Tuning a minibinder against an acyl-CoA dehydrogenase domain protein

The target is an acyl-CoA dehydrogenase C-terminal domain-containing protein from a Betaproteobacteria bacterium.

Target sequence: MAELSSVQARIAEAASCVEFAETVIRRDWQTLEANVIAGEFPSMETKLRWKRNVAFATGLAVRAIDALMPAAGAGGLKLDLPLQRQFRDIHAASSHIALTWDVHAAAYGQSALGLQPQGGLLL

Starting minibinder: MTEEDRKIILEGGYSLASPEVRKILDNASKENALIIAIWIYDAYDEGKISKEKAEEFREYFAKILLN

Structure prediction before any mutation:
Amino acid sequence: MAELSSVQARIAEAASCVEFAETVIRRDWQTLEANVIAGEFPSMETKLRWKRNVAFATGLAVRAIDALMPAAGAGGLKLDLPLQRQFRDIHAASSHIALTWDVHAAAYGQSALGLQPQGGLLL
Amino acid sequence: MTEEDRKIILEGGYSLASPEVRKILDNASKENALIIAIWIYDAYDEGKISKEKAEEFREYFAKILLN
Repeated sequence: MAELSSVQARIAEAASCVEFAETVIRRDWQTLEANVIAGEFPSMETKLRWKRNVAFATGLAVRAIDALMPAAGAGGLKLDLPLQRQFRDIHAASSHIALTWDVHAAAYGQSALGLQPQGGLLL
Repeated sequence: MTEEDRKIILEGGYSLASPEVRKILDNASKENALIIAIWIYDAYDEGKISKEKAEEFREYFAKILLN
């Protein structure tokens, strides 16, 4: 059996990844809800933040999986079913998200610096 | 939500009358609603759908969000 303290640290890392991803996505979902209630379309800044955070949260899901792979080999782990579903939903887009993070991070950063975003056609 | 789901919505013309589009939306979680919103508003900003169609999806989101 591998180091138990290493397994414990990997479980904690995965738990943090899941919690941070869920919290951020829930906050952005609330922003969408507010736009819907107000009858408004989101601002460009809000859309860029949503894209940035979805890409980042998917990266956290991948990081959580990577942290748990050695622990699964050592003793098997199961997350709660609701967290597993959220996790799978985010992870299903992971191949797109790896490329998407670089694009959306750059687009957000350019906008925050007062520049025209480079992340594609924002017409 | 997958790239196939995105393609189904796109090829369904972003239409709530499409059974395939409705199936995807009806099974969506709250997190998926955010992703779908990104797709719809991008399509609107790119000129692919009208404001009226985007508003139909916005009203559909209200049902998901208040559920």

All structures and outcomes here are computational predictions, and none has been checked by experiment.

The first mutant combines I38V and Y41W in the binder's third helix with K51R and E55A in its fourth. The set is predicted to be neutral, so the starting design remains the parent sequence. The binder shifts: its smaller V38 trades target W50 and K51 for L32, while its larger W41 leaves target W50 and spreads onto L32, N35 and V36. Binder R51 gains contact with target F41 as position 55 largely lets go, so gains and losses may cancel.

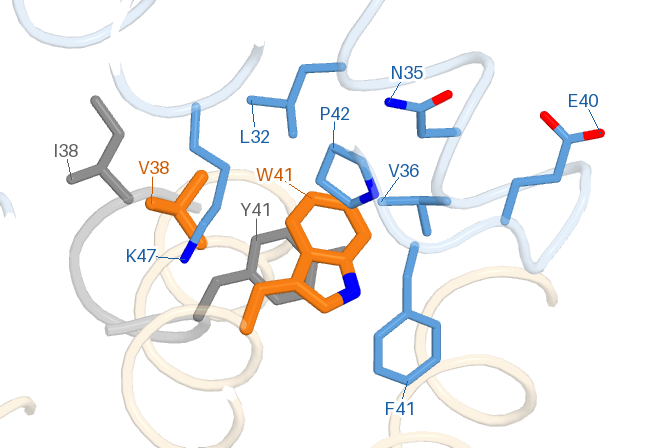
Y41W and I38V near target L32, V36, F41 and P42, with old side chains in gray, new ones in orange and target residues in blue. The close-ups each come from a single predicted structure, whose polar contacts are dashed; the discussion ignores those that don't recur across predictions.

D45I, in helix 3, is predicted to be strongly deleterious. The aspartate forms a salt bridge with target K47, and with isoleucine there the binder cannot be placed reliably. A hydrocarbon side chain cannot pair with lysine's positive charge, which is the likely cost.

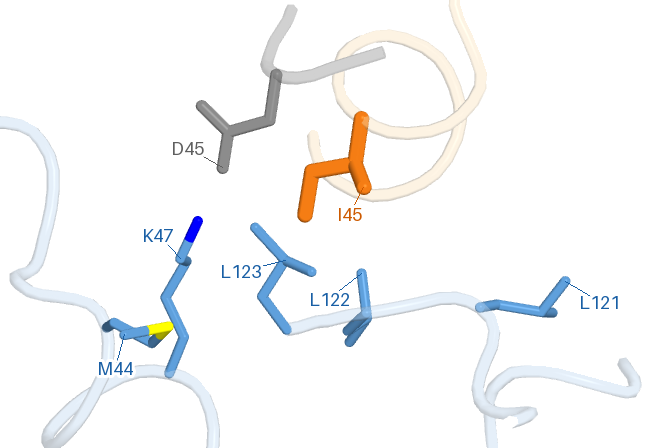
D45I beside target M44, K47 and L121 to L123.

With A37R, D42E, E55F and R58E together, the modelled interaction gets much weaker. In the parent sequence, A37 sits against target L32, D42 pairs with target K47 and K51, and E55 and R58 lean on target F41, with R58 also hydrogen bonding to the backbone of target G39. The mutant has no dependable pose. Crowding at 37 and charge reversal at 58 are among the plausible causes.

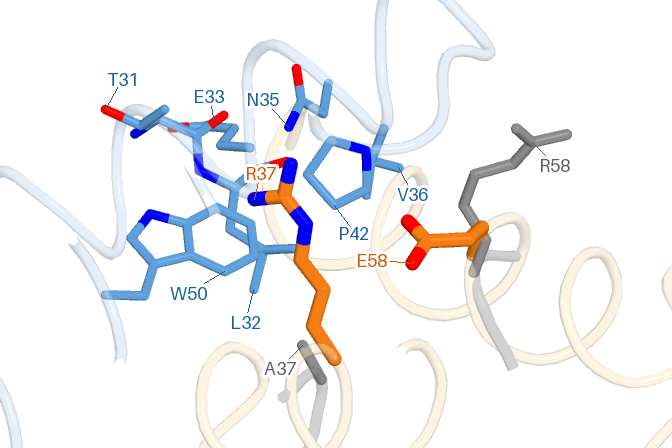
R58E and A37R, with the mutant laid onto the parent's pose, near target L32, E33, V36 and W50.

The mutant carrying G12R, I38L, Y41W and R58A underperforms in silico. Binder G12 has no steady partner, but I38 rests on target W50 and K51, Y41 on target F41, P42 and W50, and R58 on target V36, G39 and F41. Alanine cannot reproduce arginine's side-chain hydrogen bond, though with the new pose uncertain, no single substitution can be blamed.

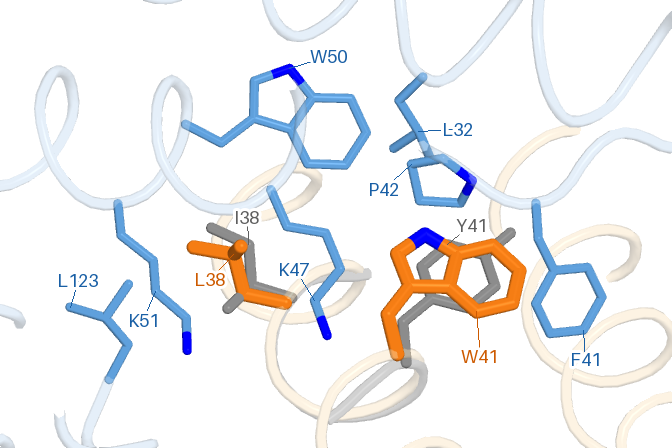
Y41W and I38L among target L32, F41, P42, W50 and K51.

On its own, I38Y is inferior by the score. Isoleucine's fit against target W50 and K51 gives way to an uncertain placement of the binder. Tyrosine's rigid ring and polar hydroxyl may be hard to accommodate where these helices meet.

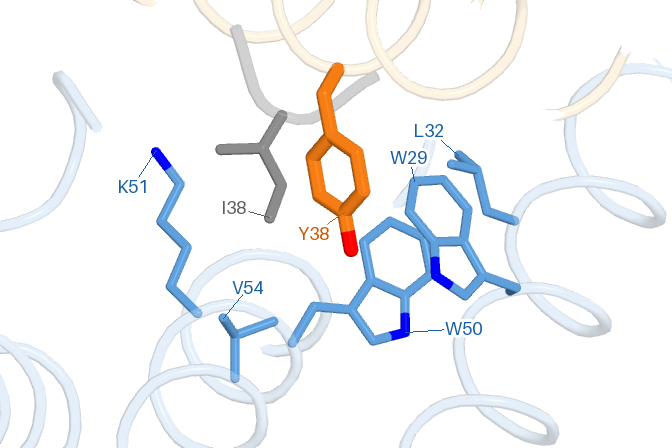
I38Y facing target L32, W50, K51 and V54.

I38L, at the same position, makes the modelled interaction stronger. Leucine has isoleucine's size but branches farther from the backbone, and it keeps target W50 while exchanging K51 for L32. The binder shifts, so that its L34 moves from target D28 and W50 to W29 and E33, and its R6 reaches L122 in the target's C-terminal tail. The new shape seems to seat helix 3 better, and I38L enters the parent sequence.

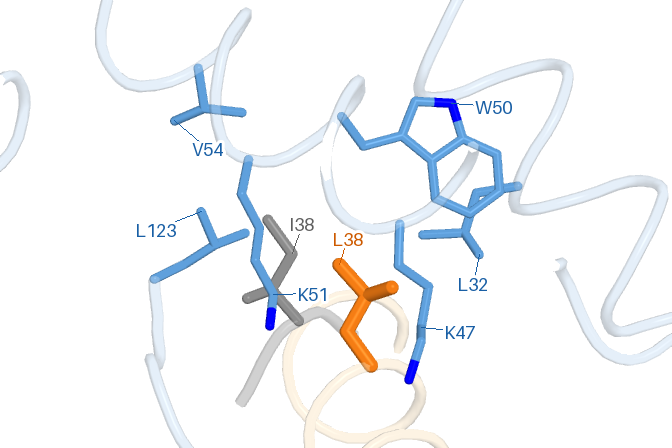
I38L surrounded by target L32, K47, W50, K51 and L123.

F61L, in helix 4, outperforms the parent sequence in silico by a wide margin and is carried forward. Both side chains only graze target V36, so direct contacts do not explain the gain. Elsewhere, binder L38 picks up target L123 and binder A62 meets target V36, while binder D45 loses target M44. A smaller residue may let the binder's helices settle differently.

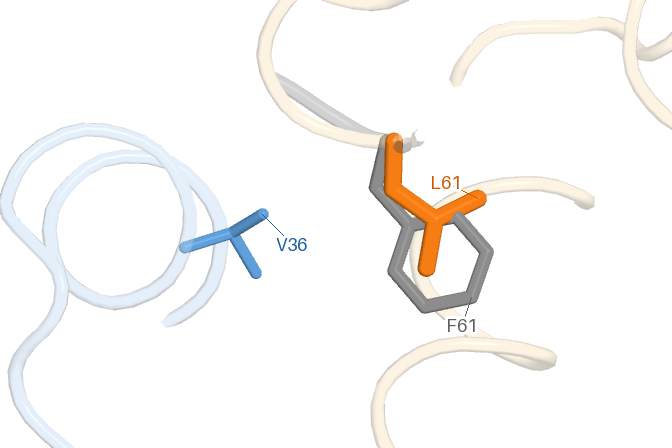
F61L next to target V36.

Combining W39V, D45E, E46N and R58F gives a mutant that is far inferior by the score. The parent's W39 and E46 hydrogen bond to the target's tail backbone at L123 and G120, its D45 pairs with target K47, and its R58 now bonds to the backbone of target V36. No reliable pose emerges for the mutant. Valine and phenylalanine side chains cannot make those hydrogen bonds, which may contribute.

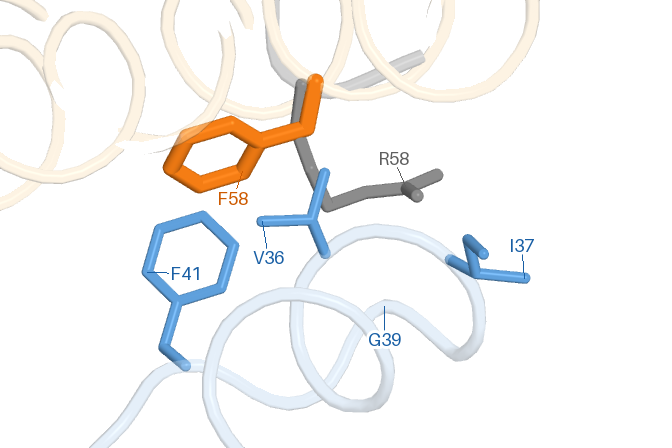
R58F, with the mutant laid onto the parent's pose, near target V36, I37, G39 and F41.

K30G, early in helix 3, makes the modelled interaction much weaker. The lysine forms a salt bridge with target E33, whereas glycine only brushes target I25 and W29. The binder moves, gaining some contacts but losing the hold of its R6 and L10 on target L123 and L122. Both the missing charge and glycine's poor support for a helix could matter.

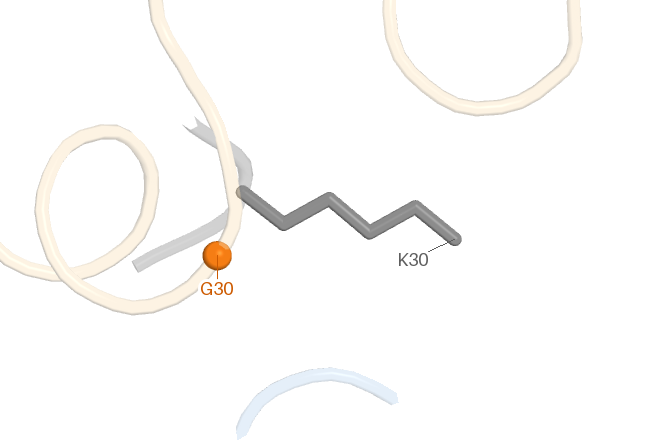
K30G, with the old binder laid onto the new pose and no target residue close enough to draw.

L38F, Y41W, D42L and R58A are jointly predicted to be strongly deleterious. The larger rings touch plenty of surface, both reaching target L32, K47 and W50. However, binder L42 replaces the salt bridges to target K47 and K51 with nonpolar contact to K47, L121 and L122, and A58 loses the hydrogen bond to target V36. Extra packing apparently does not repay the lost polar pairing.

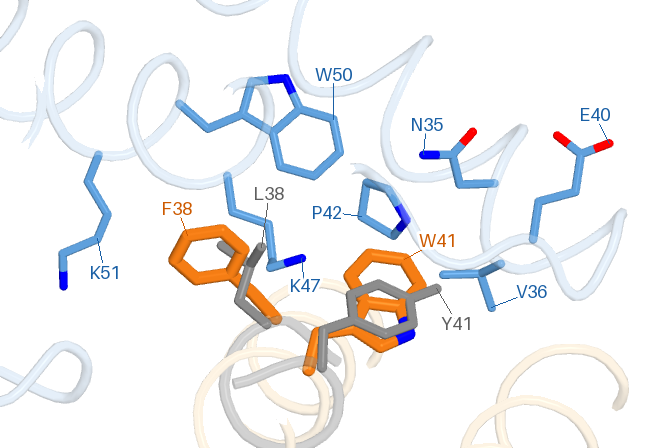
Y41W and L38F against target N35, V36, K47, W50 and K51.

The next mutant has E31Q, L38F, Y41S and A62G, and it underperforms badly in silico. Binder E31 hardly engages the target, but L38 lies against target L32, W50 and L123, Y41 against target V36, F41 and P42, and A62 against target V36. The mutant's placement is unresolved. Serine and glycine remove packing surface and phenylalanine may crowd position 38, but these effects cannot be separated.

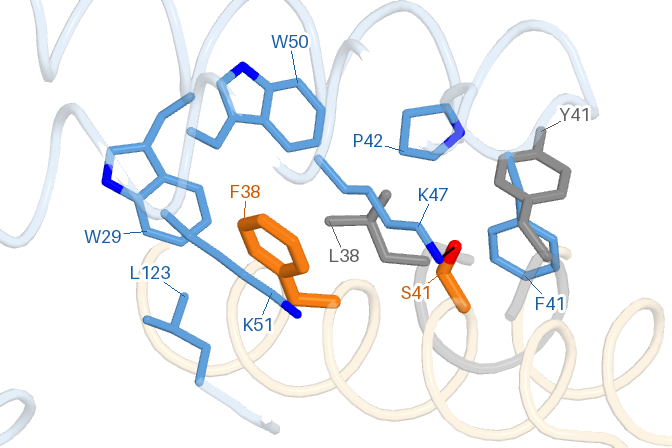
L38F and Y41S near target F41, P42, W50, K51 and L123.

S15N and L16V in a binder loop, with A37G and Y41F in helix 3, are predicted to be beneficial. The loop positions have no steady target contact before or after, and position 37 stays at the fringe of target V36. Without the hydroxyl, the ring at 41 keeps target V36, F41 and P42 and adds L32 and N35. A better match to this largely nonpolar patch is plausible, although Y41F is not isolated. All four substitutions join the parent sequence.

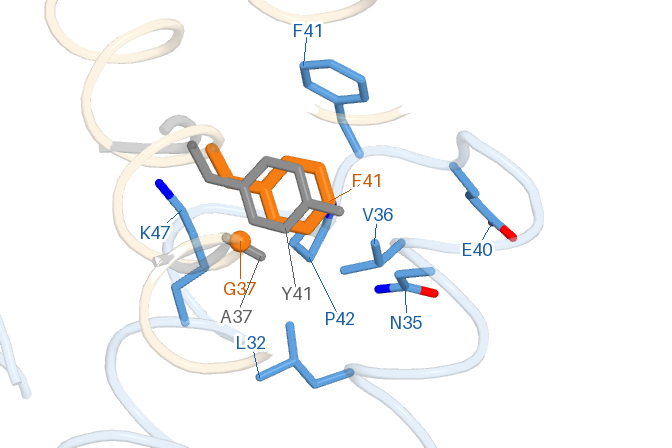
Y41F and A37G beside target L32, N35, V36, F41 and P42.

With F41W, I49L, K51E and A62K, the design is far inferior by the score. Binder W41 keeps the phenylalanine's partners and adds target K47 and W50, K62 reaches target I37, and position 49 stays off the interface. Meanwhile, binder E51 largely releases target F41, and binder K30 loses its salt bridge to target E33. The losses may outweigh the tryptophan's wider reach.

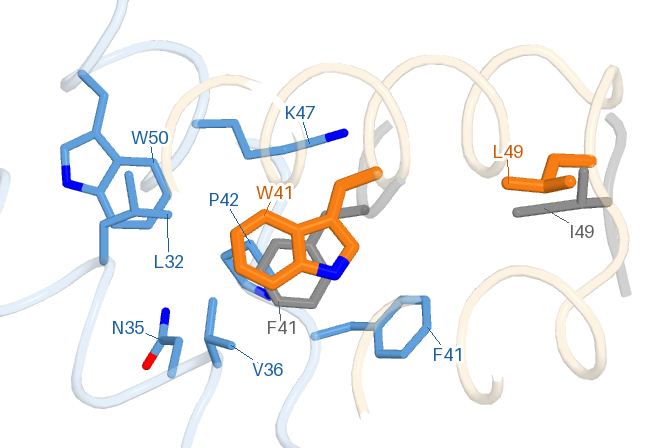
F41W and I49L, shown with target L32, V36, F41, K47 and W50.

The modelled interaction gets much weaker with D42E, Y44V, E46Y and A62V. Binder E42 keeps the salt bridge to target K51 but merely touches K47, and Y46 loses the hydrogen bond to the backbone of target G120. Binder V44 still meets target F41 and V62 gains target I37, so suspicion falls more on the polar losses.

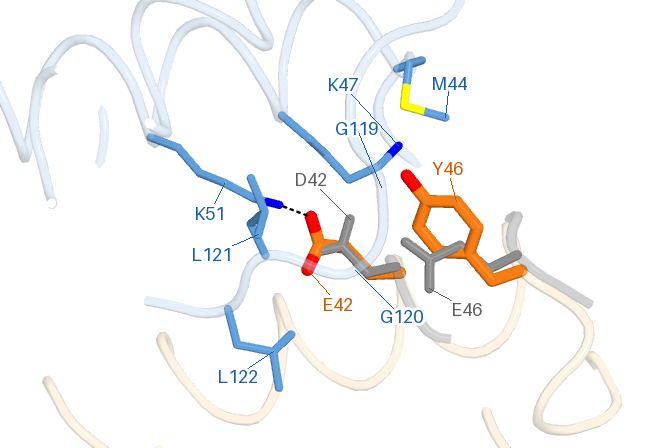
D42E and E46Y near target K47, K51 and G119 to L122.

D42E alone is predicted to be strongly deleterious. Aspartate bridges both target K47 and K51, while glutamate bridges only K51 and lies against K47 and L122. Binder I35 also loses target L123, and binder L38 loses target K51. The charge is unchanged, so one extra methylene group appears enough to spoil the geometry between the two lysines.

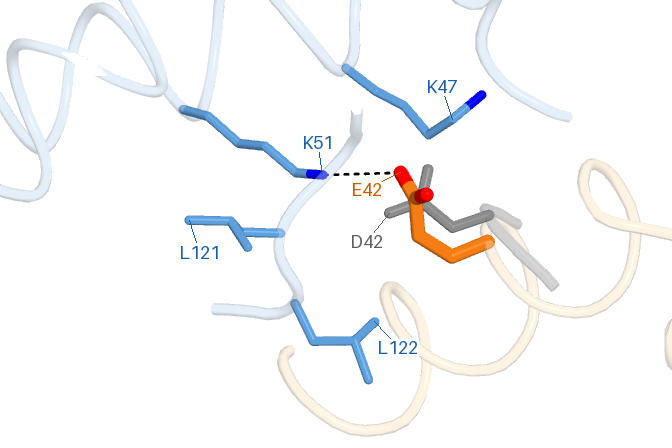
D42E with target K47, K51, L121 and L122.

A mutant with E31G, L34A, F41L and E55G heavily underperforms in silico. Binder A34 loses target E33, L41 gives up target L32, N35 and V36 while gaining K47, and G55 scarcely reaches target F41. The backbone of G31 gains a hydrogen bond to target W29, but the binder's K30 salt bridge disappears. Thinner packing and two more helical glycines are reasonable suspects.

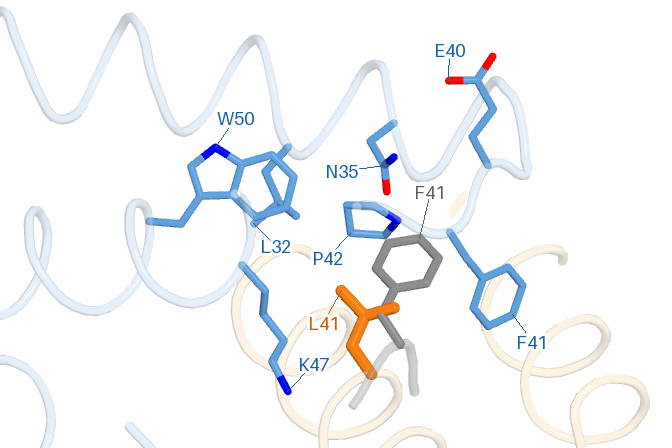
F41L among target L32, N35, F41, P42 and K47.

L10M, I35F, L38R and E46Q together make the modelled interaction far weaker. Binder M10 loses target L122, F35 trades target L123 for W29, and Q46 touches target L122 instead of bonding to G120. Binder R38 keeps target W50 and gains L32 but leaves K47, K51 and L123, perhaps repelled by the lysines. Every substitution gives up a contact with the target's tail, suggesting that this grip matters.

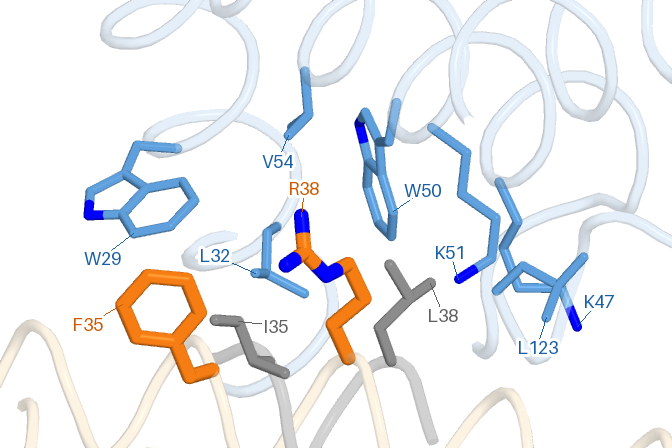
L38R and I35F near target W29, L32, W50, K51 and L123.

The single substitution I35N, in helix 3, is predicted to be deleterious. Isoleucine nestles against target L123, while asparagine only skims target W29. Binder D42 and E46 find new tail contacts, but R6 and L10 lose theirs. A polar amide is probably a poor partner for the terminal leucine.

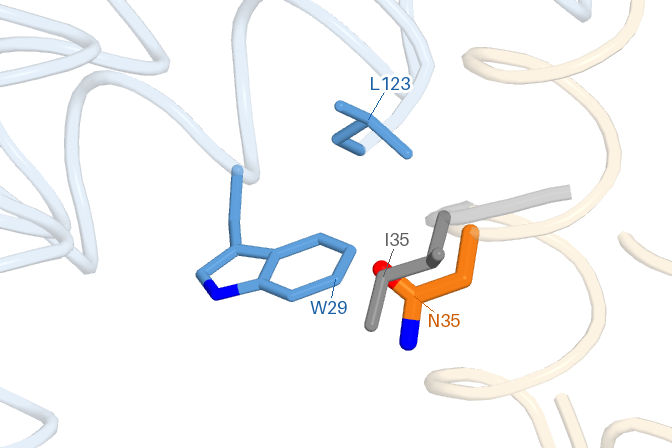
I35N with target W29 and L123.

The best design overall carries S15N, L16V, A37G, I38L, Y41F and F61L. It is far superior to the start by the score, and its interface is predicted with confidence.

Final sequence: MTEEDRKIILEGGYNVASPEVRKILDNASKENALIIGLWIFDAYDEGKISKEKAEEFREYLAKILLN

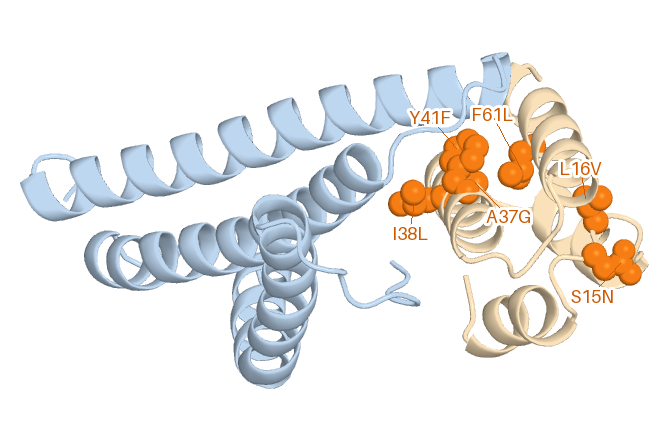
The whole final complex, with the target in pale blue, the binder in pale orange and side chains that differ from the start as orange spheres.

The predictions favor a binder whose third helix offers well-fitted nonpolar side chains: leucine at 38 against target W50 and L123, phenylalanine at 41 against target L32, V36, F41 and P42, and isoleucine at 35 against target L123, with L34 covering target W29 and L32. Around these they favor matched charges, with lysine at 30 for target E33, aspartate at 45 for target K47, and specifically the short aspartate at 42 for both target K47 and K51.

On the flanks of the preferred model, binder R6, L10, W39 and E46 hold the target's tail, while helix 4 covers target V36, I37 and F41, with R58 supplying hydrogen bonds to the target backbone. Leucine is strongly favored over phenylalanine at binder position 61, despite little direct contact. The predictions argue against removing the salt bridges, lengthening D42, or putting asparagine at 35 or tyrosine at 38. No mutant with an aromatic at 38 or tryptophan at 41 comes out ahead, even when the larger ring touches more of the target.